# Varying a minibinder against ribosomal protein L7/L12

The starting design is a 69-residue minibinder that lays two helices against its target, the 50S ribosomal protein L7/L12 from Clostridium.

Target sequence: MVQNKFLQFLSLTKKAGHLIEGYNKCEEAVIKKTVYAVIISCDASENSKNKFKVKCEKNNIPFIEGYNEKELGSVLGREFIKILAVKNEGMANKLLKLWNDSQEH

Starting binder sequence: NNPKNMPRKELKKELKELKKAREKLLQAFLKADAENEGEEGLMAEVFKATDKANGILHDRIEAIEEVLQ

A model of the two together, with the target as the first chain:
């Protein structure tokens, strides 16, 4: 079991049916404003990260750049994952809080 | 009850009920988490139970959706 609280809640978000996986699906969801947060792996290409960051800012959707694609993949039963989006506001807010807490020193 | 051996009408009915149960479970967890801020040990056990139950619901939902696609 992953002991990282962010990754644990991300796994729960998937099991609850509120996680979108993949570039095209996430891009569509951001444009339609049906998601409350986007998570992109830190090792996704700079072009992909920049394009998604701009779309999120334009649509007022929080953007998290963190964890590598293998870390995200393993928690979600995939080999690797580059981009995720969260369809539930409560889970998105919790994930953002956990992310912000993990950035404190 | 293997979804491959069930009529589509029954599968759609079960799917609706399962998604409702999954959402109720998530809402109960989020409420408990908010009401028990700072109770790390308690909430770790609540999380474990919720994660397991949602996993069971998730797996059944995916199996049904695969048949209905």
């Amino acid at each position: 079991m992953v002991q990282n609280k962010f990754l644990q809640f991300l796994s729960l978000t998937k099991k609850a049916g509120h996680l979108i996986e993949g570039y095209n699906k996430c891009e569509e969801a951001v444009i339609k404003k049906t998601v409350y947060a986007v998570i992109i792996s830190c090792d996704a290409s700079e072009n992909s990260k920049n394009k998604f960051k701009v779309k999120c800012e334009k649509n007022n959707i929080p953007f998290i750049e963190g964890y590598n694609e293998k870390e995200l993949g393993s928690v979600l039963g995939r080999e690797f994952i580059k981009i995720l989006a969260v369809k539930n506001e409560g889970m998105a807010n919790k994930l953002l809080k956990l992310w912000n807490d993990s950035q404190e020193h | 009850n293997n979804p491959k051996n069930m009529p589509r009408k029954e599968l759609k009915k079960e799917l609706k009920e399962l998604k409702k149960a999954r959402e109720k479970l998530l809402q109960a967890f989020l409420k408990a988490d908010a009401e028990n801020e700072g109770e790390e040990g308690l909430m770790a056990e609540v999380f474990k139970a919720t994660d397991k139950a949602n996993g069971i619901l998730h797996d059944r939902i995916e199996a049904i959706e695969e048949v209905l696609q």

On the binder's first helix, Leu26, Phe29 and Leu30 cover a patch formed by target Phe9, Leu12, Ala16, Gly90 and Met91. Around them, binder Arg22, Glu23 and Asp33 make polar links to the target's Ala16 backbone, His18 and Lys94, respectively. On the binder's second helix, Phe47, Thr50, Asp51, Asn54 and His58 follow a target helix from Gln8 to Lys15.

Every structure and outcome here comes from computation, not measurement. Each trial changes binder residues in the running best, which at first is the starting design.

## Around target Lys15 and Ala16

Binder Arg22 hydrogen-bonds to the backbone of target Ala16, and binder His58 rests on target Lys15. Is the R22Y+H58Q variant a stronger binder than the running best, or a weaker one?

It is predicted to be far weaker and is set aside. The binder cannot be placed reliably, so its new contacts are unknown. Losing the backbone hydrogen bond may matter, but the two changes are not separated.

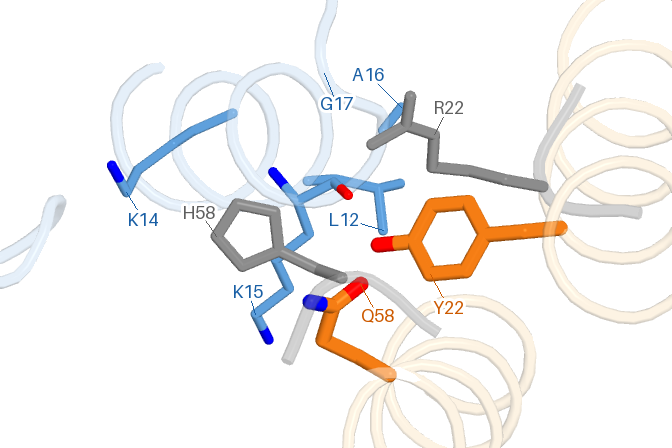
R22Y+H58Q, with old side chains in gray, new ones in orange, and target residues including Lys15 and Ala16 in blue. Here and below, any dashes link polar atoms that lie close in one sampled model; a bond that most other predictions lack is treated as absent in the text.

Binder Ala53, in the second helix, has no lasting contact with the target. What does A53G do to complex formation?

Complex formation is predicted to be favoured, and A53G joins the running best. Glycine makes no lasting contact either, so the contacts do not explain the gain.

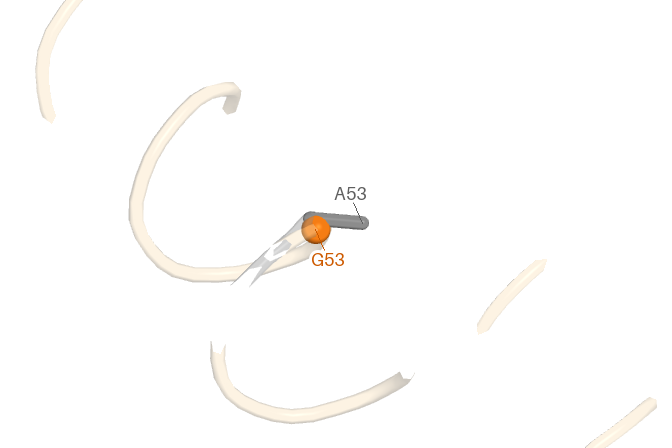
A53G, with no target residue near enough to draw.

Binder Glu45 has no regular target partner, while Asn54 lies against target Leu12 and Lys15. Does E45P+N54L raise, lower or preserve binding?

It raises predicted binding, and both changes are carried forward. Binder Pro45 stays out of contact, and Leu54 rests on target Leu12. Binder Asp51 replaces Thr50 against that leucine, and binder Glu37, in a loop, gains a salt bridge to target Lys97. A better fit around target Leu12 is plausible, though neither change can take the credit alone.

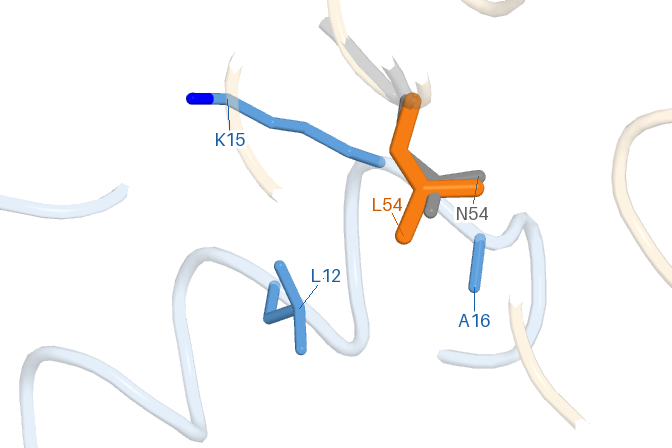
N54L beside target Leu12, Lys15 and Ala16.

## Along the binder's first helix

Binder Arg22 holds the backbone of target Ala16, and binder Asp33 forms a salt bridge with target Lys94. In which direction does R22E+D33E shift affinity?

Downward: predicted affinity drops steeply, and the pair is discarded. The binder shifts, with Glu22 hydrogen-bonding to target His18 in place of binder Glu23, and Glu33 only grazing target Lys5 and Lys94. A glutamate side chain cannot donate a hydrogen bond to a backbone carbonyl, which may help explain the move.

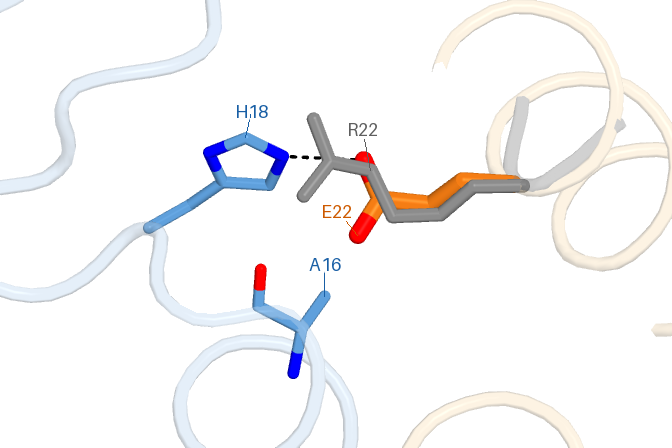
R22E near target Ala16 and His18, with the old binder laid onto the new pose.

Binder Leu30 covers target Gly90 and Met91, while binder Asp51 touches target Leu12 and pairs with the charge of Lys15. Does L30I+D51S make a stronger or a weaker binder?

A weaker one, by prediction, so the running best stands. Binder Ile30 keeps only target Met91, Ser51 hydrogen-bonds to target Lys15, and binder Leu54 now reaches that lysine too. Isoleucine's earlier branch or serine's shorter reach may leave the surface less well covered.

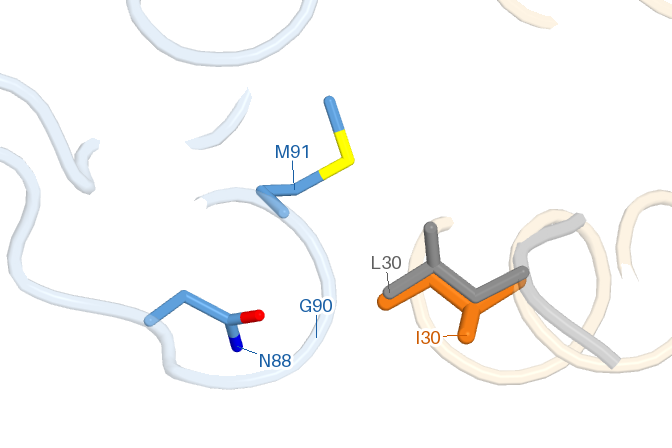
L30I beside target Asn88, Gly90 and Met91.

Binder Arg22 sits on target Ala16, and binder Leu30 on target Gly90 and Met91. How does R22M+L30Y affect complex formation?

It is predicted to be strongly disfavoured, and neither change is kept. No trustworthy arrangement of the complex emerges. Methionine lacks arginine's hydrogen-bond donors and tyrosine may crowd the leucine's site, but both explanations are conjecture.

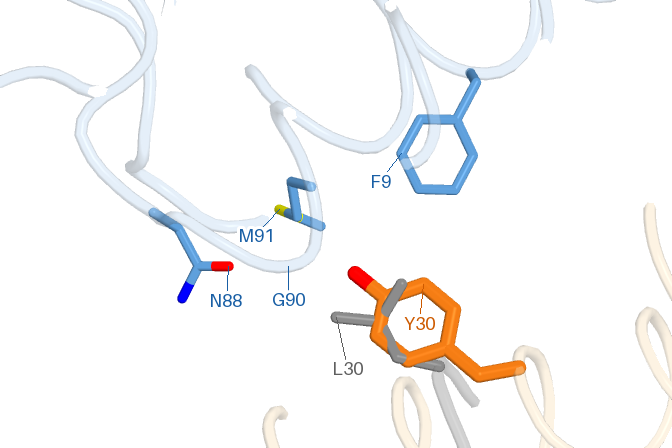
L30Y with target Phe9, Asn88, Gly90 and Met91.

## The nonpolar patch and its rim

Binder Gln27 just brushes target Asn88, whereas binder Phe47 nestles against target Gln8, Phe9 and Leu12. Is binding raised, lowered or preserved by Q27E+F47Y?

Predicted binding is preserved, and a tie leaves the running best in place. Binder Glu27 has no stable contact. Tyr47 keeps the ring's partners and adds hydrogen bonds to the backbone of target Gln8 and Phe9, while binder Phe29 loses target Phe9 and binder Leu30 loses target Gly90. Retaining the aromatic ring probably makes the swap tolerable.

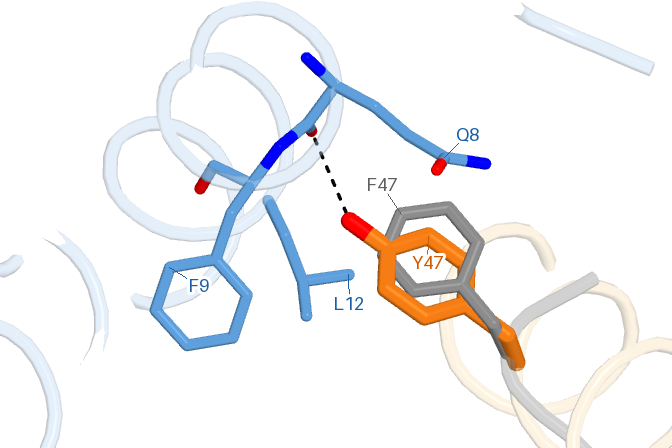
F47Y beside target Gln8, Phe9 and Leu12.

Binder Glu23 hydrogen-bonds to target His18, and binder Leu26 contacts target Ala16 and Met91. Which way does E23M+L26F move affinity?

Neither way: computed affinity is about the same, and the pair is not adopted. Binder Met23 lets go of the target, while Phe26 keeps leucine's partners and adds target His18 and Asn88. Binder Asp33 also meets target Phe9. The broader ring may offset the lost hydrogen bond, or both may matter little.

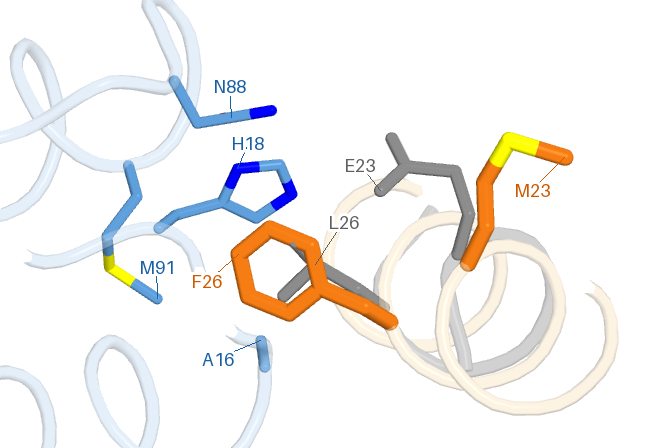
E23M+L26F with target Ala16, His18, Asn88 and Met91.

Binder Phe47 lies on target Gln8, Phe9 and Leu12, and binder Gly55 scarcely reaches target Lys15. Is F47L+G55Y stronger or weaker than the running best?

It is modelled as much weaker and is dropped. Binder Tyr55 leans on target Lys15, but Leu47 finds no lasting contact. Binder Leu30 leaves target Gly90, and the salt bridges from binder Glu37 and Glu40 to target Lys97 and Lys5 disappear. The missing ring at position 47 is a likely cause, although Tyr55 may contribute.

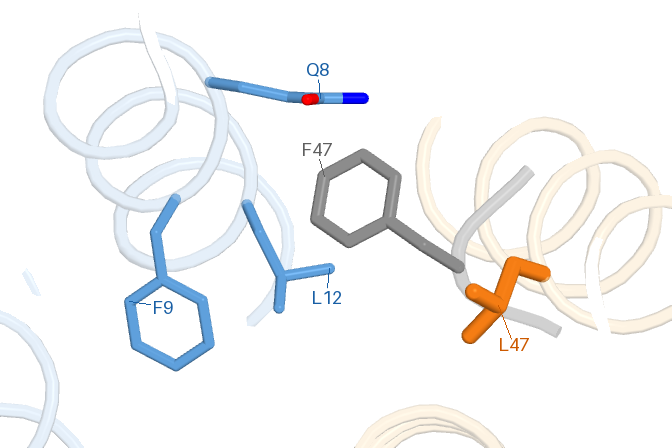
F47L beside target Gln8, Phe9 and Leu12.

Binder Asp33 and Asp51 form salt bridges with target Lys94 and Lys15, respectively. What happens to complex formation with D33M+D51Q?

It is predicted to be essentially unaffected, and the aspartates stay. Binder Met33 lies against target Phe9 and Lys94, Gln51 keeps target Leu12, and Leu54 picks up target Lys15. Both salt bridges go, as does that of binder Glu37, suggesting that packing can stand in for these charge pairs.

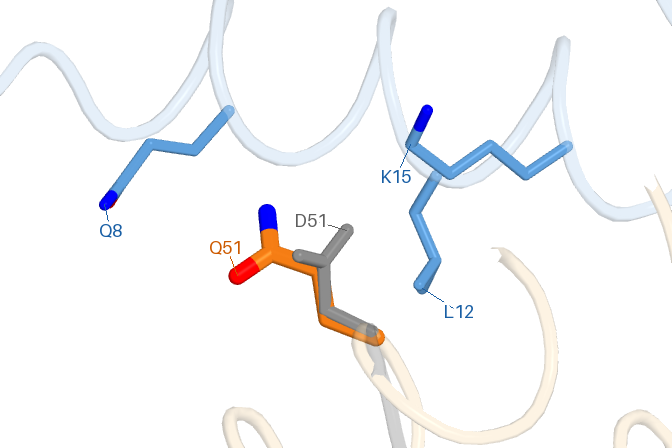
D51Q near target Gln8, Leu12 and Lys15.

## The binder's second helix and its surroundings

Binder Glu65, late in the second helix, does not engage the target. Does the charge reversal E65K raise, lower or preserve binding?

It preserves predicted binding and is not carried forward. The lysine also finds no partner, so charge at this position probably matters little.

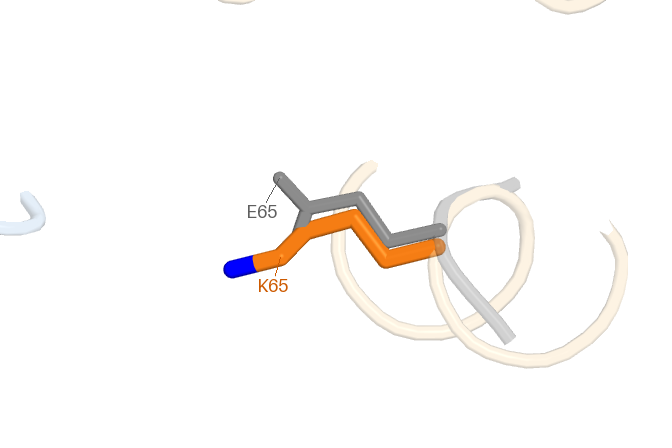
E65K, with no target residue within drawing range.

Binder Leu54 rests on target Leu12. In which direction does L54E shift affinity?

In neither: affinity is expected to hold, and leucine stays. Binder Glu54 touches target Leu12 and Ala16, while binder Asp51 loses its contact with the former. Glutamate's methylene groups may supply enough packing, so a fully nonpolar side chain seems unnecessary.

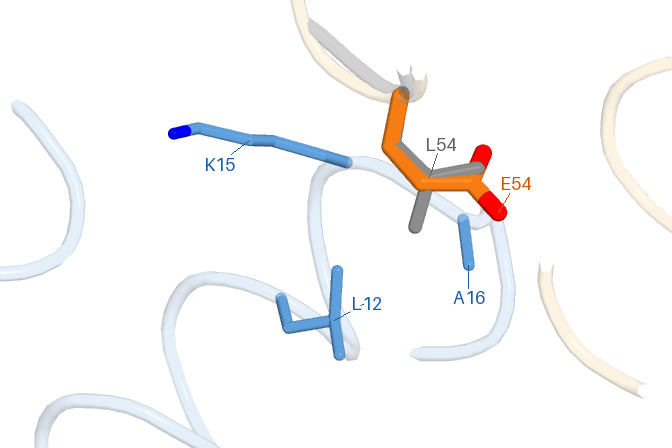
L54E beside target Leu12, Lys15 and Ala16.

Binder Arg22 bonds to the backbone of target Ala16, and binder His58 lies along target Lys15. Does R22Q+H58Y bind more strongly or more weakly?

Neither; it is predicted to bind equivalently, leaving the running best as it is. Binder Gln22 hydrogen-bonds to the backbone of target Lys15 and Ala16. Binder Tyr58 spreads over target Lys14 and Lys15, and binder Leu54 also meets the latter. Glutamine shares arginine's ability to donate hydrogen bonds, which may count for more here than positive charge.

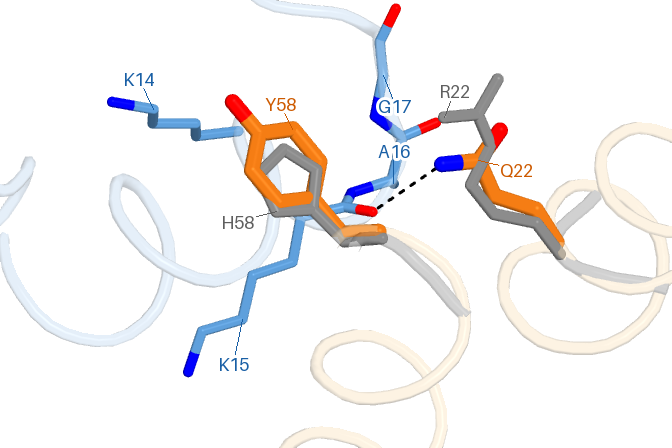
R22Q+H58Y with target Lys14, Lys15, Ala16 and Gly17.

Binder Ala34 and Ala63, one on each helix, make no persistent target contact. How does A34K+A63E affect complex formation?

The prediction is for little effect, and the alanines remain. Neither new side chain engages the target, which probably explains the tolerance.

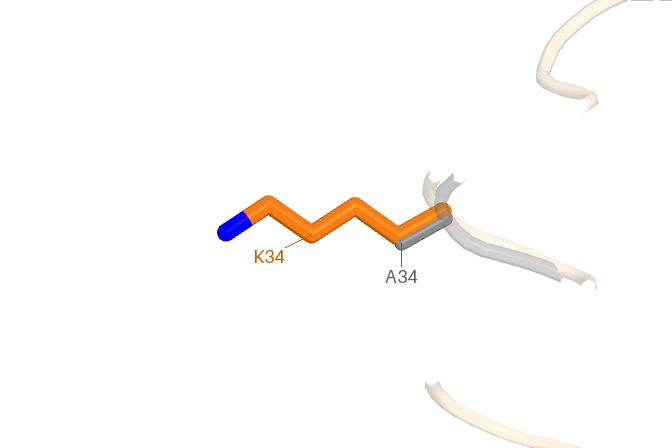
A34K, with no target residue close enough to show.

Binder Phe29 presses on target Phe9 and Leu12, and binder Leu54 shares that leucine. Does F29H+L54S raise, lower or preserve binding?

It lowers predicted binding sharply and is rejected. Binder His29 keeps only target Leu12, and Ser54 merely skims target Leu12 and Lys15. Nearby contacts rearrange, with binder Phe47 losing target Gln8 and binder Glu37 losing target Lys97. Smaller, more polar side chains probably cover this patch poorly, though the share of each change is unknown.

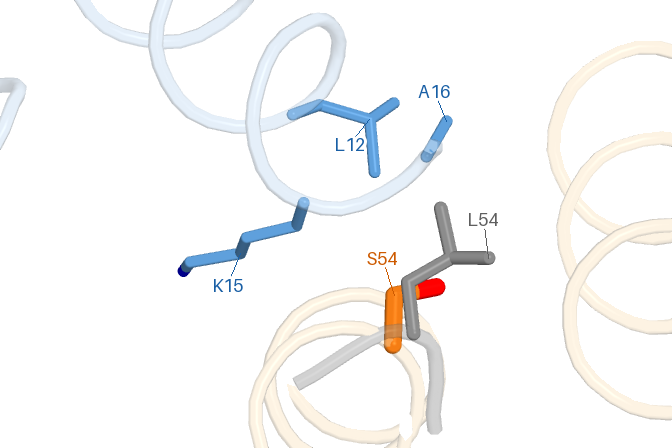
L54S beside target Leu12, Lys15 and Ala16.

Binder Gly55 has only a glancing contact with target Lys15. Which way does G55S move affinity?

Neither way appreciably, by prediction, so glycine stays. Binder Ser55 touches and hydrogen-bonds to target Lys15, while binder Asp51 stops packing against that lysine. One contact may simply be traded for another.

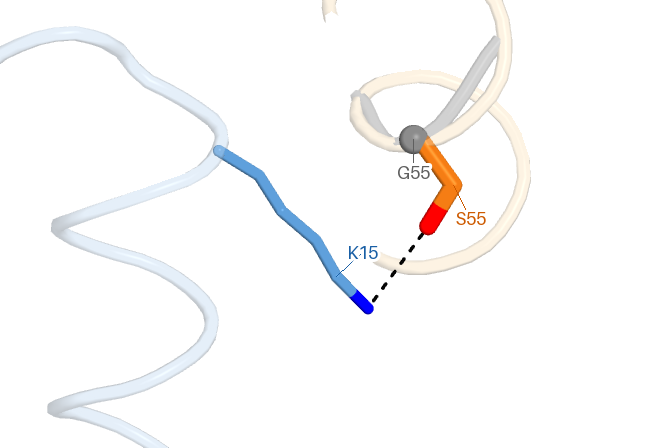
G55S next to target Lys15.

The ring of binder Phe47 meets target Gln8, Phe9 and Leu12. Is F47D a stronger binder than the running best, or a weaker one?

A far weaker one is predicted, and phenylalanine stays. Binder Asp47 has no stable contact, Leu30 leaves target Gly90, and the salt bridges to target Lys97 and Lys5 are lost. This single change isolates position 47: a short, charged side chain apparently cannot replace the ring on this largely nonpolar surface.

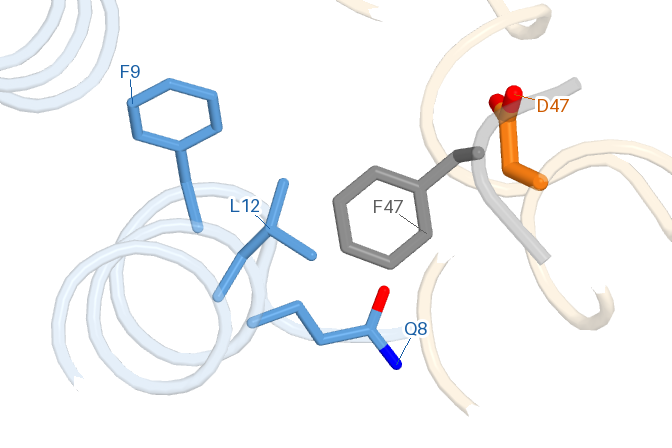
F47D beside target Gln8, Phe9 and Leu12.

Binder Pro7, in a loop, and Pro45, in the second helix, both lack regular target partners. What does P7S+P45K do to complex formation?

It is predicted to leave it about the same and is not kept. Neither replacement engages the target, and the tie suggests that proline is not essential at position 45.

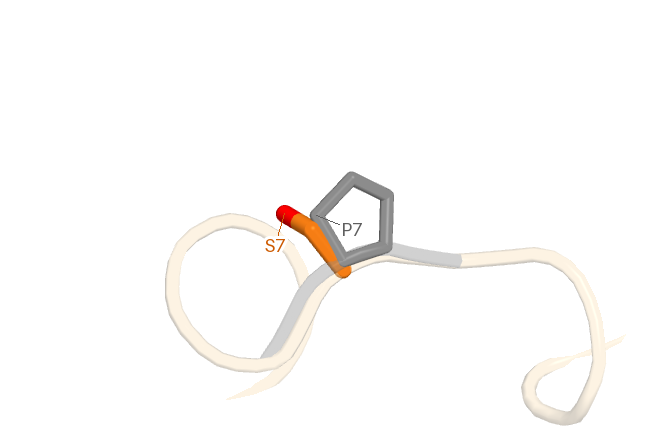
P7S, with no target residue near enough to appear.

## The whole interface

The best design overall is the starting binder with A53G+E45P+N54L. It is predicted to bind far better than the start, and its interface is modelled with confidence.

Final binder sequence: NNPKNMPRKELKKELKELKKAREKLLQAFLKADAENEGEEGLMAPVFKATDKGLGILHDRIEAIEEVLQ

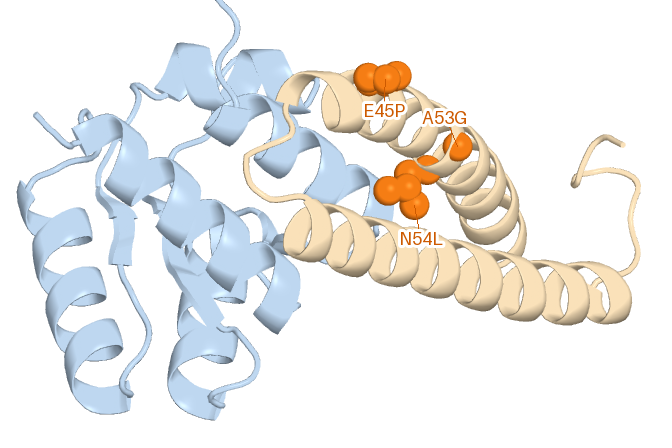
The final complex, with the target in pale blue, the binder in pale orange, and side chains that differ from the start as orange spheres.

The predictions favour a nonpolar core over target Phe9, Leu12, Ala16 and Met91. The clearest preference is for an aromatic ring at binder position 47, either phenylalanine or tyrosine. Paired changes give less direct support for leucine or phenylalanine at binder position 26, phenylalanine at 29 and leucine at 30. Binder position 54 does well with leucine or glutamate, both long enough to lie against target Leu12.

At the rim, they favour arginine or glutamine at binder position 22, donating a hydrogen bond to the backbone of target Ala16, with histidine or tyrosine at binder position 58 against target Lys15. Acidic binder residues 33, 37, 40 and 51 meet target lysines, although several of these bridges appear replaceable. Glycine is favoured at binder position 53 for reasons the contacts do not reveal.

The predictions argue most directly against aspartate at binder position 47. Other binder residues to avoid, each seen only alongside a second change, are leucine at 47, tyrosine, glutamate or methionine at 22, histidine at 29, isoleucine or tyrosine at 30, and serine at 51 or 54.